Engineer: The target is a HutD family protein from Pseudoclavibacter.

Target sequence: MSIRAFRSQRVPITHRSPEEVWRSETPFGAAALVYSADPWRATASGHGLPTAELIADEKQHRGAAWVAPEGTFRFPMQLVVGGVAGEVTQPHARRFDLQLTRRSRTVRARVDGTEWTMRGVGLSSVQLSRNGAPVVTSGASFTSHRLDAGCTPRDLAVAIALSPLRATLFVLTSLA

Starting binder: MTEKEKKKIEKIIKKTARKEIRKVLRRAENGAENGEYMTPDDATDAIVSTKKRAAKLLKKVRES

Analyst: All structures and binding effects here are computed predictions, not measurements.

Engineer: What happens if the binder's arginine 26 goes to tyrosine and its aspartate 41 to glutamate?

Analyst: That is a predicted loss. In helix 2, Asp41 forms a salt bridge with target Arg166 and lies against target Arg10, while Arg26 in helix 1 has no lasting contact. The longer glutamate may fit poorly, but the mutant cannot be placed reliably enough to tell.

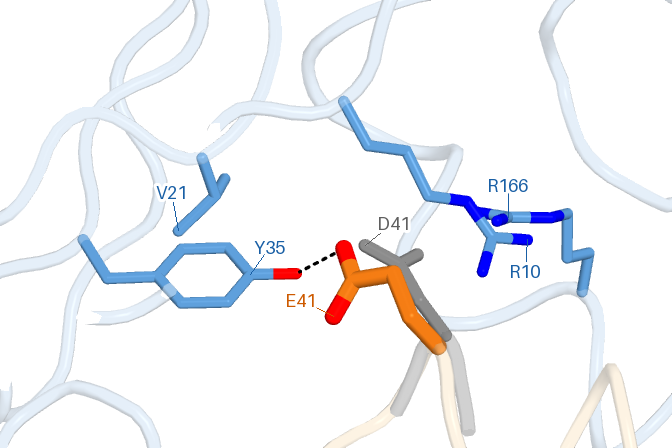
Aspartate 41 to glutamate, with the old side chain gray, the new one orange, and target Arg10, Val21, Tyr35 and Arg166 blue. Dashes in these pictures mark polar contacts in a single prediction; only those that persist from model to model count as bonds in the text.

Engineer: What about threonine 39 to leucine, threonine 44 to leucine and lysine 52 to glycine?

Analyst: This is expected to be a much weaker binder. The loop's Thr39 rests on target Ile13 and Trp66. In helix 2, Thr44 nestles among target Ala140, Arg166, Ala167 and Phe170, hydrogen bonding to the Ala167 backbone, while binder Lys52 only grazes the target. Leucine cannot supply that bond, and glycine may loosen the helix, though the new arrangement is uncertain.

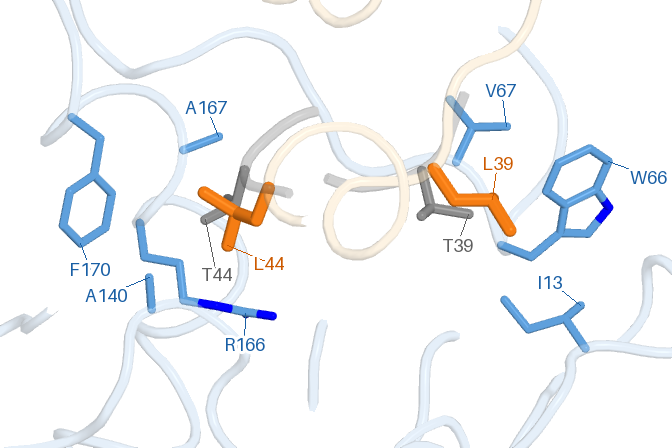
Threonines 39 and 44 to leucine, with target Ile13, Trp66, Ala167 and Phe170.

Engineer: And lysine 51 to arginine with arginine 53 to lysine, both in helix 2?

Analyst: Predicted binding is about unchanged, so the starting design remains the current lead. Arg51 stays against target Leu123 and Phe170, trading lysine's hydrogen bond to the target backbone at Val171 for bonds at Gly122 and Leu123. Binder position 53 has no persistent contact either way.

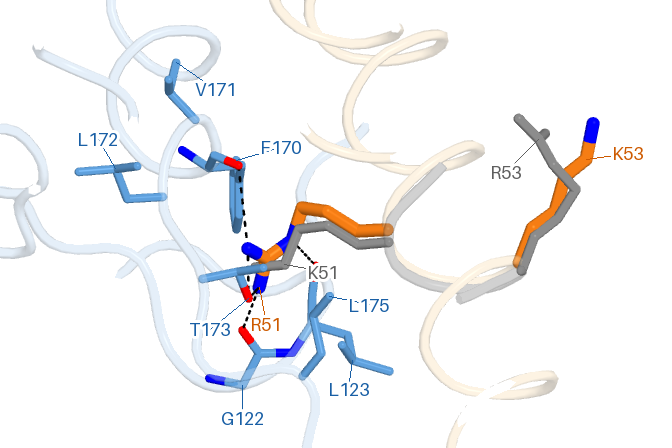
Lysine 51 to arginine and arginine 53 to lysine, with target Gly122, Leu123, Phe170 and Val171.

Engineer: How do arginine 18 to isoleucine and aspartate 41 to glutamate fare?

Analyst: They bring a large predicted loss. Arg18 in helix 1 originally leans on target Leu172, and the mutant has no dependable placement. Both mutants carrying Glu41 lose ground, suggesting that the acid's length matters beside target Arg166, although neither isolates it.

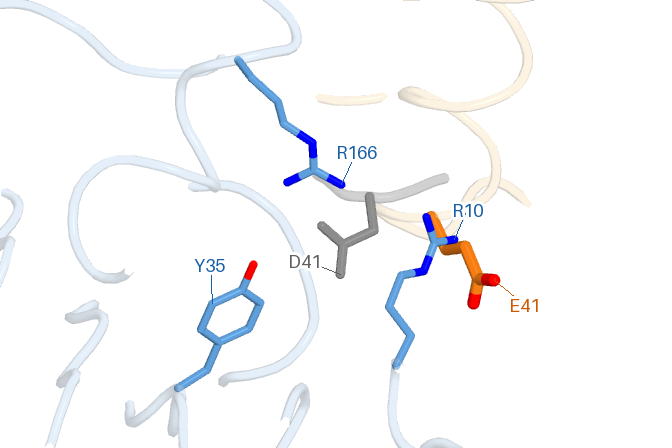
Aspartate 41 to glutamate, overlaid on the earlier design's pose, with target Arg10, Tyr35 and Arg166.

Engineer: Take lysine 4 to glutamate, asparagine 30 to serine and proline 40 to alanine.

Analyst: That mutant is less likely to bind, by the model. Lys4 and Asn30 in helix 1 have no regular partners, whereas Pro40, at the start of helix 2, fits against target Tyr35, Ala68 and Pro164. Losing its ring is a plausible cause, but the resulting contacts are unclear.

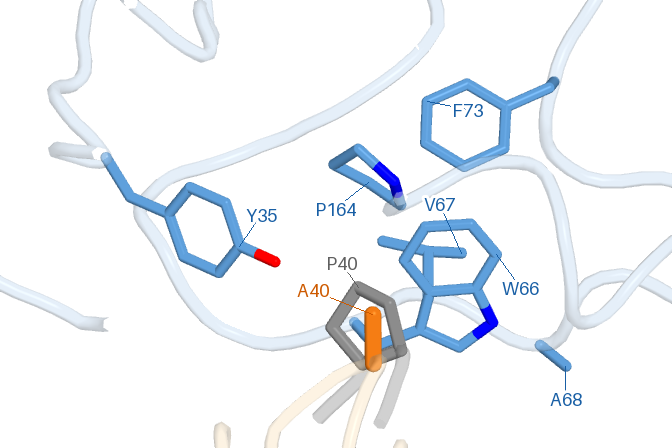
Proline 40 to alanine, with target Tyr35, Ala68 and Pro164.

Engineer: What of glutamate 29 to tyrosine, aspartate 42 to glutamate and lysine 51 to arginine?

Analyst: This is a predicted gain, and all three enter the current lead. Where Glu29 in helix 1 only skims a target loop, Tyr29 lies against target Ala68, Pro69, Glu70 and Thr168. Binder Arg51 hydrogen bonds to the target backbone at Gly122, Leu123 and Phe170, while Glu42 in helix 2 has no stable partner. Since Arg51 appeared in a neutral mutant, the tyrosine's broad ring seems the likeliest contributor.

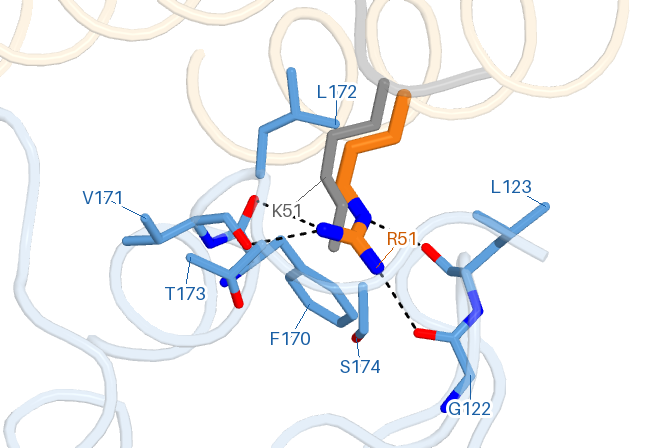
Lysine 51 to arginine, with target Gly122, Leu123 and Phe170.

Engineer: And tyrosine 29 to aspartate, glutamate 42 to aspartate and arginine 51 to lysine?

Analyst: Together they are expected to hurt badly. Asp29 hydrogen bonds to the backbone of target Gly71 but gives up the ring's packing. Lys51 touches target Leu175 without arginine's backbone bonds, and Asp42 just brushes target Arg10. The new bond probably cannot repay those losses.

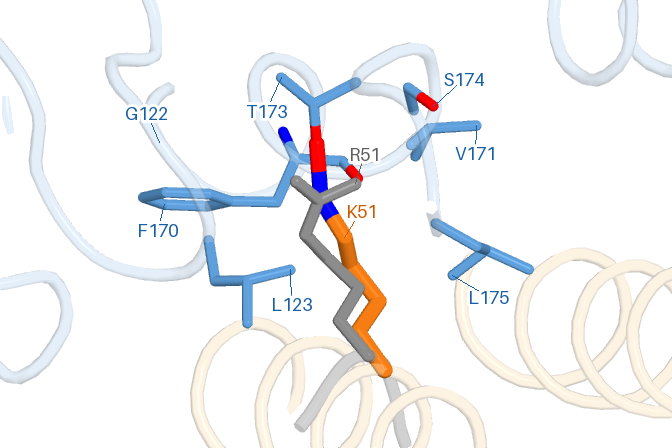
Arginine 51 to lysine, with target Gly122, Leu123, Phe170 and Leu175.

Engineer: How about isoleucine 21 to tyrosine, leucine 25 to isoleucine and leucine 58 to isoleucine?

Analyst: The model sees little difference, and the current lead stays. In helix 1, Tyr21 only skims target Val171 and Leu172 despite its size, and position 25 loses a faint contact with target Gln99. In helix 2, position 58 eases away from target Leu175. These contacts appear marginal here.

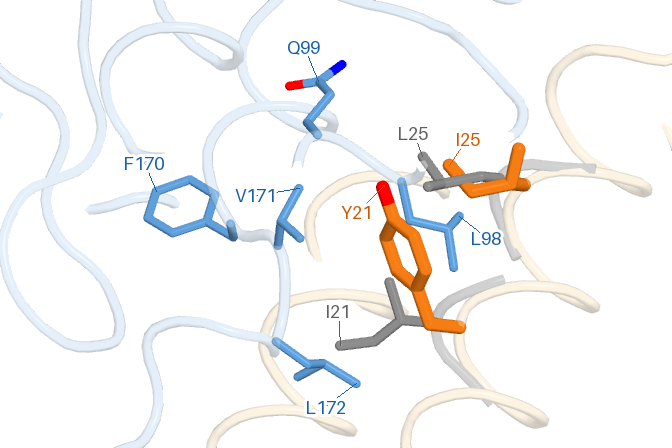
Isoleucine 21 to tyrosine and leucine 25 to isoleucine, with target Gln99, Val171 and Leu172.

Engineer: What comes of lysine 14 to arginine and asparagine 30 to histidine, in helix 1?

Analyst: They are expected to be roughly neutral, and neither is kept. Arg14 gains a glancing contact with target Thr173 through Leu175, while His30 drops one with target Glu70 and Phe73. Neither side chain engages firmly.

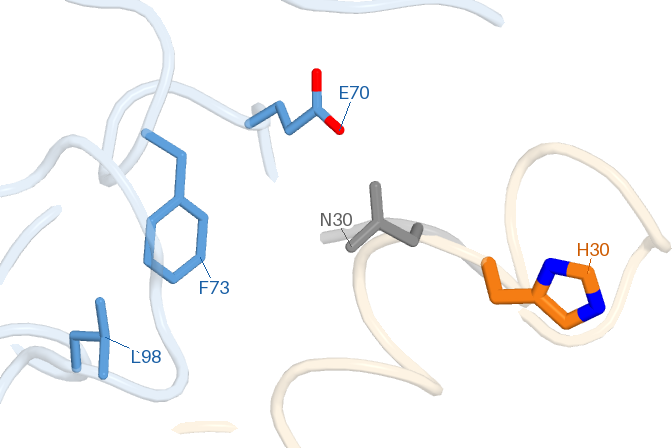
Asparagine 30 to histidine, with target Glu70, Phe73 and Leu98.

Engineer: Take arginine 18 to tyrosine, isoleucine 21 to serine and arginine 26 to tyrosine.

Analyst: This is expected to be a stronger binder and becomes the current lead. Arg18 has no steady partner by this stage, but Tyr18 settles onto target Leu100, Val171 and Leu172, a hydrophobic patch suited to a ring. Ser21 meets target Val171, its small size perhaps letting helix 1 approach, and binder Arg22 gains a hydrogen bond to the backbone of target Asp97. Tyr26 makes no lasting contact. The individual contributions cannot be separated.

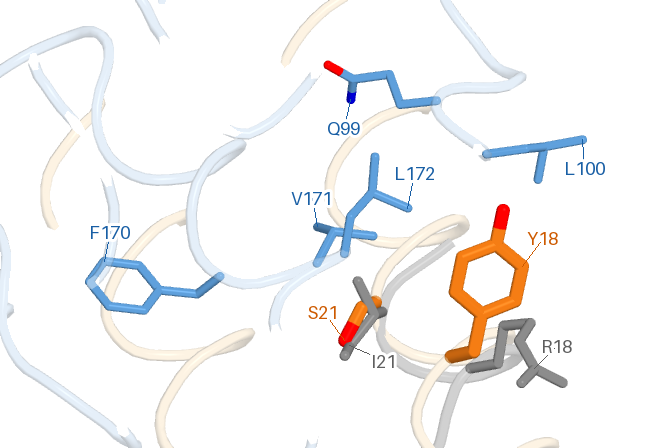
Arginine 18 to tyrosine and isoleucine 21 to serine, with target Leu100, Val171 and Leu172.

Engineer: In helix 2, what about alanine 43 to serine, valine 48 to lysine and alanine 54 to glycine?

Analyst: By the model, that mutant is far less likely to bind. Val48 sits against target Phe170, while the alanines lightly touch target Ala167 and Leu175. With no trustworthy structure for the mutant, I can only infer that a charge suits that nonpolar spot poorly, or that serine and glycine weaken the helix.

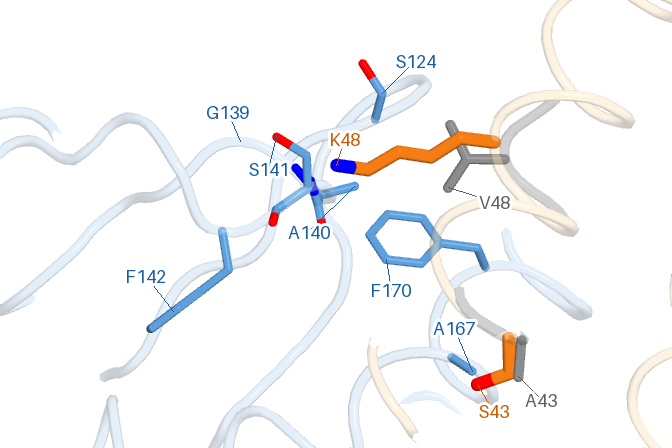
Valine 48 to lysine and alanine 43 to serine, overlaid on the earlier design's pose, with target Ala140, Ala167 and Phe170.

Engineer: And arginine 22 to tyrosine, alanine 43 to tryptophan and valine 48 to leucine?

Analyst: The predicted loss is large. Trp43 reaches target Ala68 and Ala167, and Leu48 adds target Ser124 and Ala140. However, Tyr22 in helix 1 meets target Gln99 in place of Asp97 and Leu98, and binder Tyr18, Leu25 and Tyr29 each lose some packing. The added bulk may push that helix out of position.

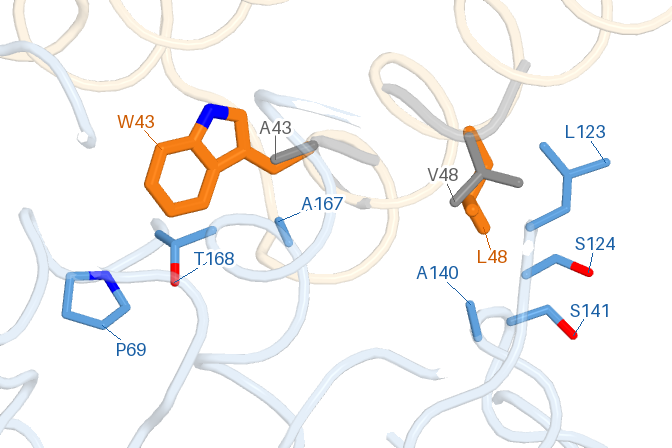
Valine 48 to leucine and alanine 43 to tryptophan, with target Ser124, Ala140 and Ala167.

Engineer: How do arginine 22 to isoleucine and tyrosine 37 to glycine fare?

Analyst: They are expected to help, and both join the current lead. Ile22 gives up the backbone bond but lies against target Leu98 and Leu100, natural partners for a nonpolar side chain. In the loop, Gly37 loses most of tyrosine's contact with target Trp66 and Val67. Better packing at 22 may outweigh that, or the loop may benefit from flexibility.

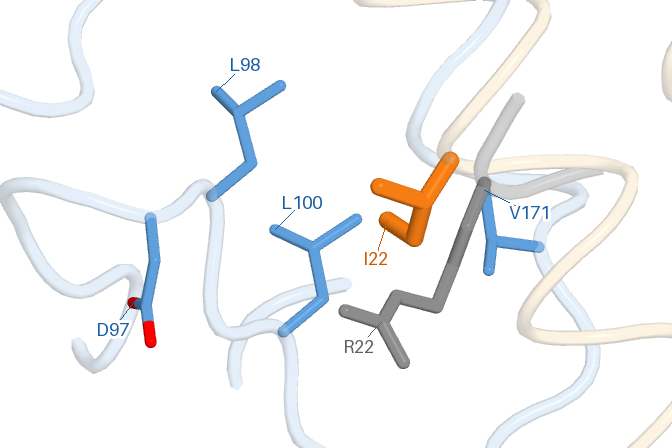
Arginine 22 to isoleucine, with target Asp97, Leu98 and Leu100.

Engineer: What of tyrosine 18 to arginine, tyrosine 29 to arginine and proline 40 to alanine?

Analyst: A weaker binder is expected. Tyr18 now hydrogen bonds to the target backbone at Leu98 and Leu100, whereas Arg18 hardly engages. Arg29 forms a salt bridge with target Glu70 but leaves target Pro69 and Phe73, and Ala40 retains only target Pro164. The charge pair apparently cannot make up for the missing rings.

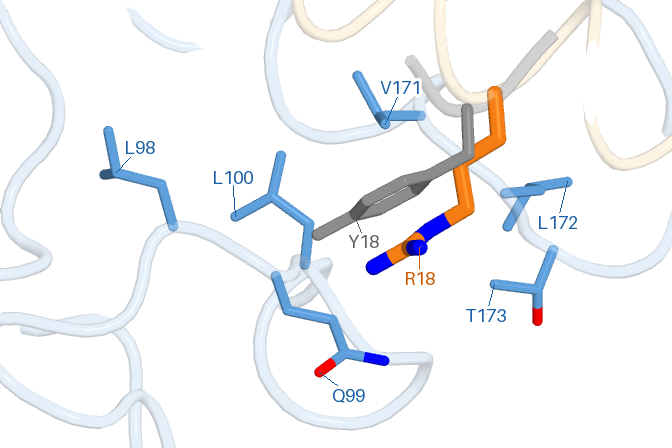
Tyrosine 18 to arginine, with target Leu98, Leu100 and Val171.

Engineer: And tyrosine 18 to phenylalanine with glycine 37 to aspartate?

Analyst: That pair is expected to hurt. Phe18 covers target Leu100, Val171 and Leu172 but lacks the hydroxyl for the backbone bonds. Asp37 restores contact with target Trp66 and Val67. The missing hydroxyl is a reasonable explanation, though a charged, less flexible loop could also contribute.

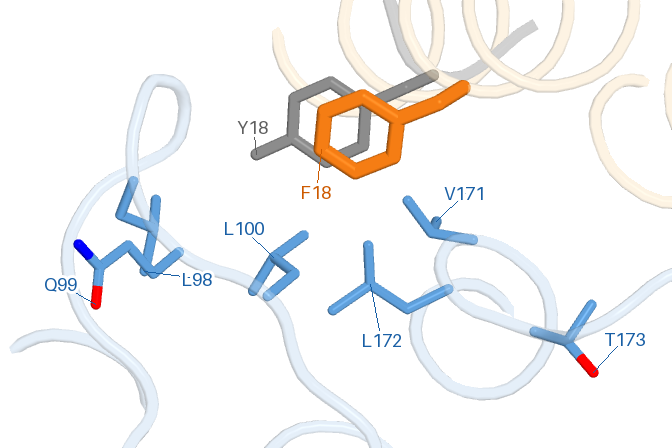
Tyrosine 18 to phenylalanine, with target Leu98, Leu100, Val171 and Leu172.

Engineer: How about glycine 37 to leucine, aspartate 41 to tryptophan and alanine 43 to valine?

Analyst: It is a predicted loss. Leu37 meets target Trp66 and Val67, Val43 meets target Ala167, and Trp41 spreads over target Arg10, Trp22 and Phe142. Yet the salt bridges to target Arg10 and Arg166 vanish, and binder Thr44 leaves target Arg166 and Ala167, which probably costs more than the new packing returns.

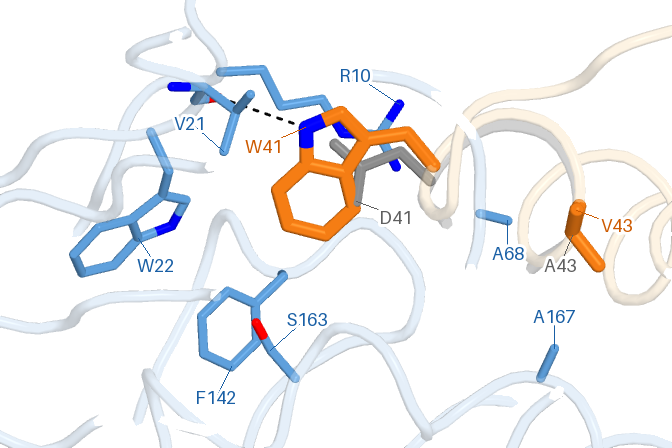
Aspartate 41 to tryptophan and alanine 43 to valine, with target Arg10, Trp22, Phe142 and Ala167.

Engineer: Which design comes out best?

Analyst: The current lead carrying Tyr18, Ser21, Ile22, Tyr26, Tyr29, Gly37, Glu42 and Arg51. It is expected to be a much stronger binder than the start, and its interface is predicted with confidence.

Final binder: MTEKEKKKIEKIIKKTAYKESIKVLYRAYNGAENGEGMTPDEATDAIVSTRKRAAKLLKKVRES

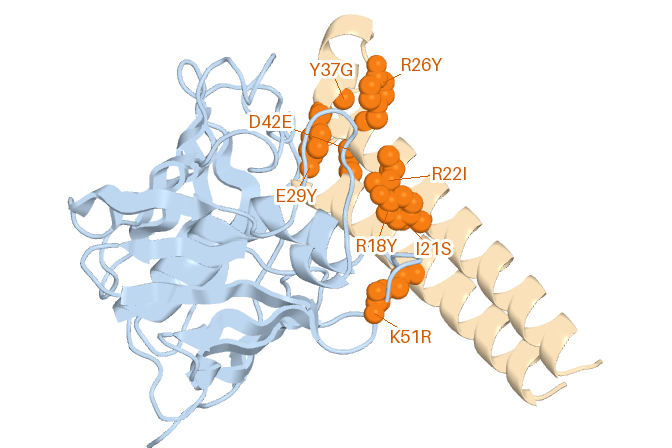
The final complex, with the target pale blue, the binder pale orange and side chains that differ from the start as orange spheres.

Engineer: So what does this target want from a binder?

Analyst: The replacements come in groups, so single-position preferences are inferences. On helix 1, the predictions favor tyrosine at 18, combining packing on target Val171 with backbone hydrogen bonds, isoleucine at 22 against target Leu98 and Leu100, and an aromatic ring at 29 over target Pro69 and Phe73. A small residue suffices at 21.

On helix 2, they favor proline at 40 against target Tyr35 and Pro164, aspartate at 41 for target Arg10 and Arg166, and an acid at 45, also paired with target Arg10. Binder Thr44, Ile47 and Val48 supply compact packing around target Phe170, while arginine at 51 bonds to the target backbone.

The predictions disfavor mutants that lengthen or remove the acid at 41, put charges at 18, 29 or 48 in place of the lead's residues, add bulk at 43 or 44, or introduce glycine into helix 2. Extra contact seems worthwhile only when the existing anchors stay seated.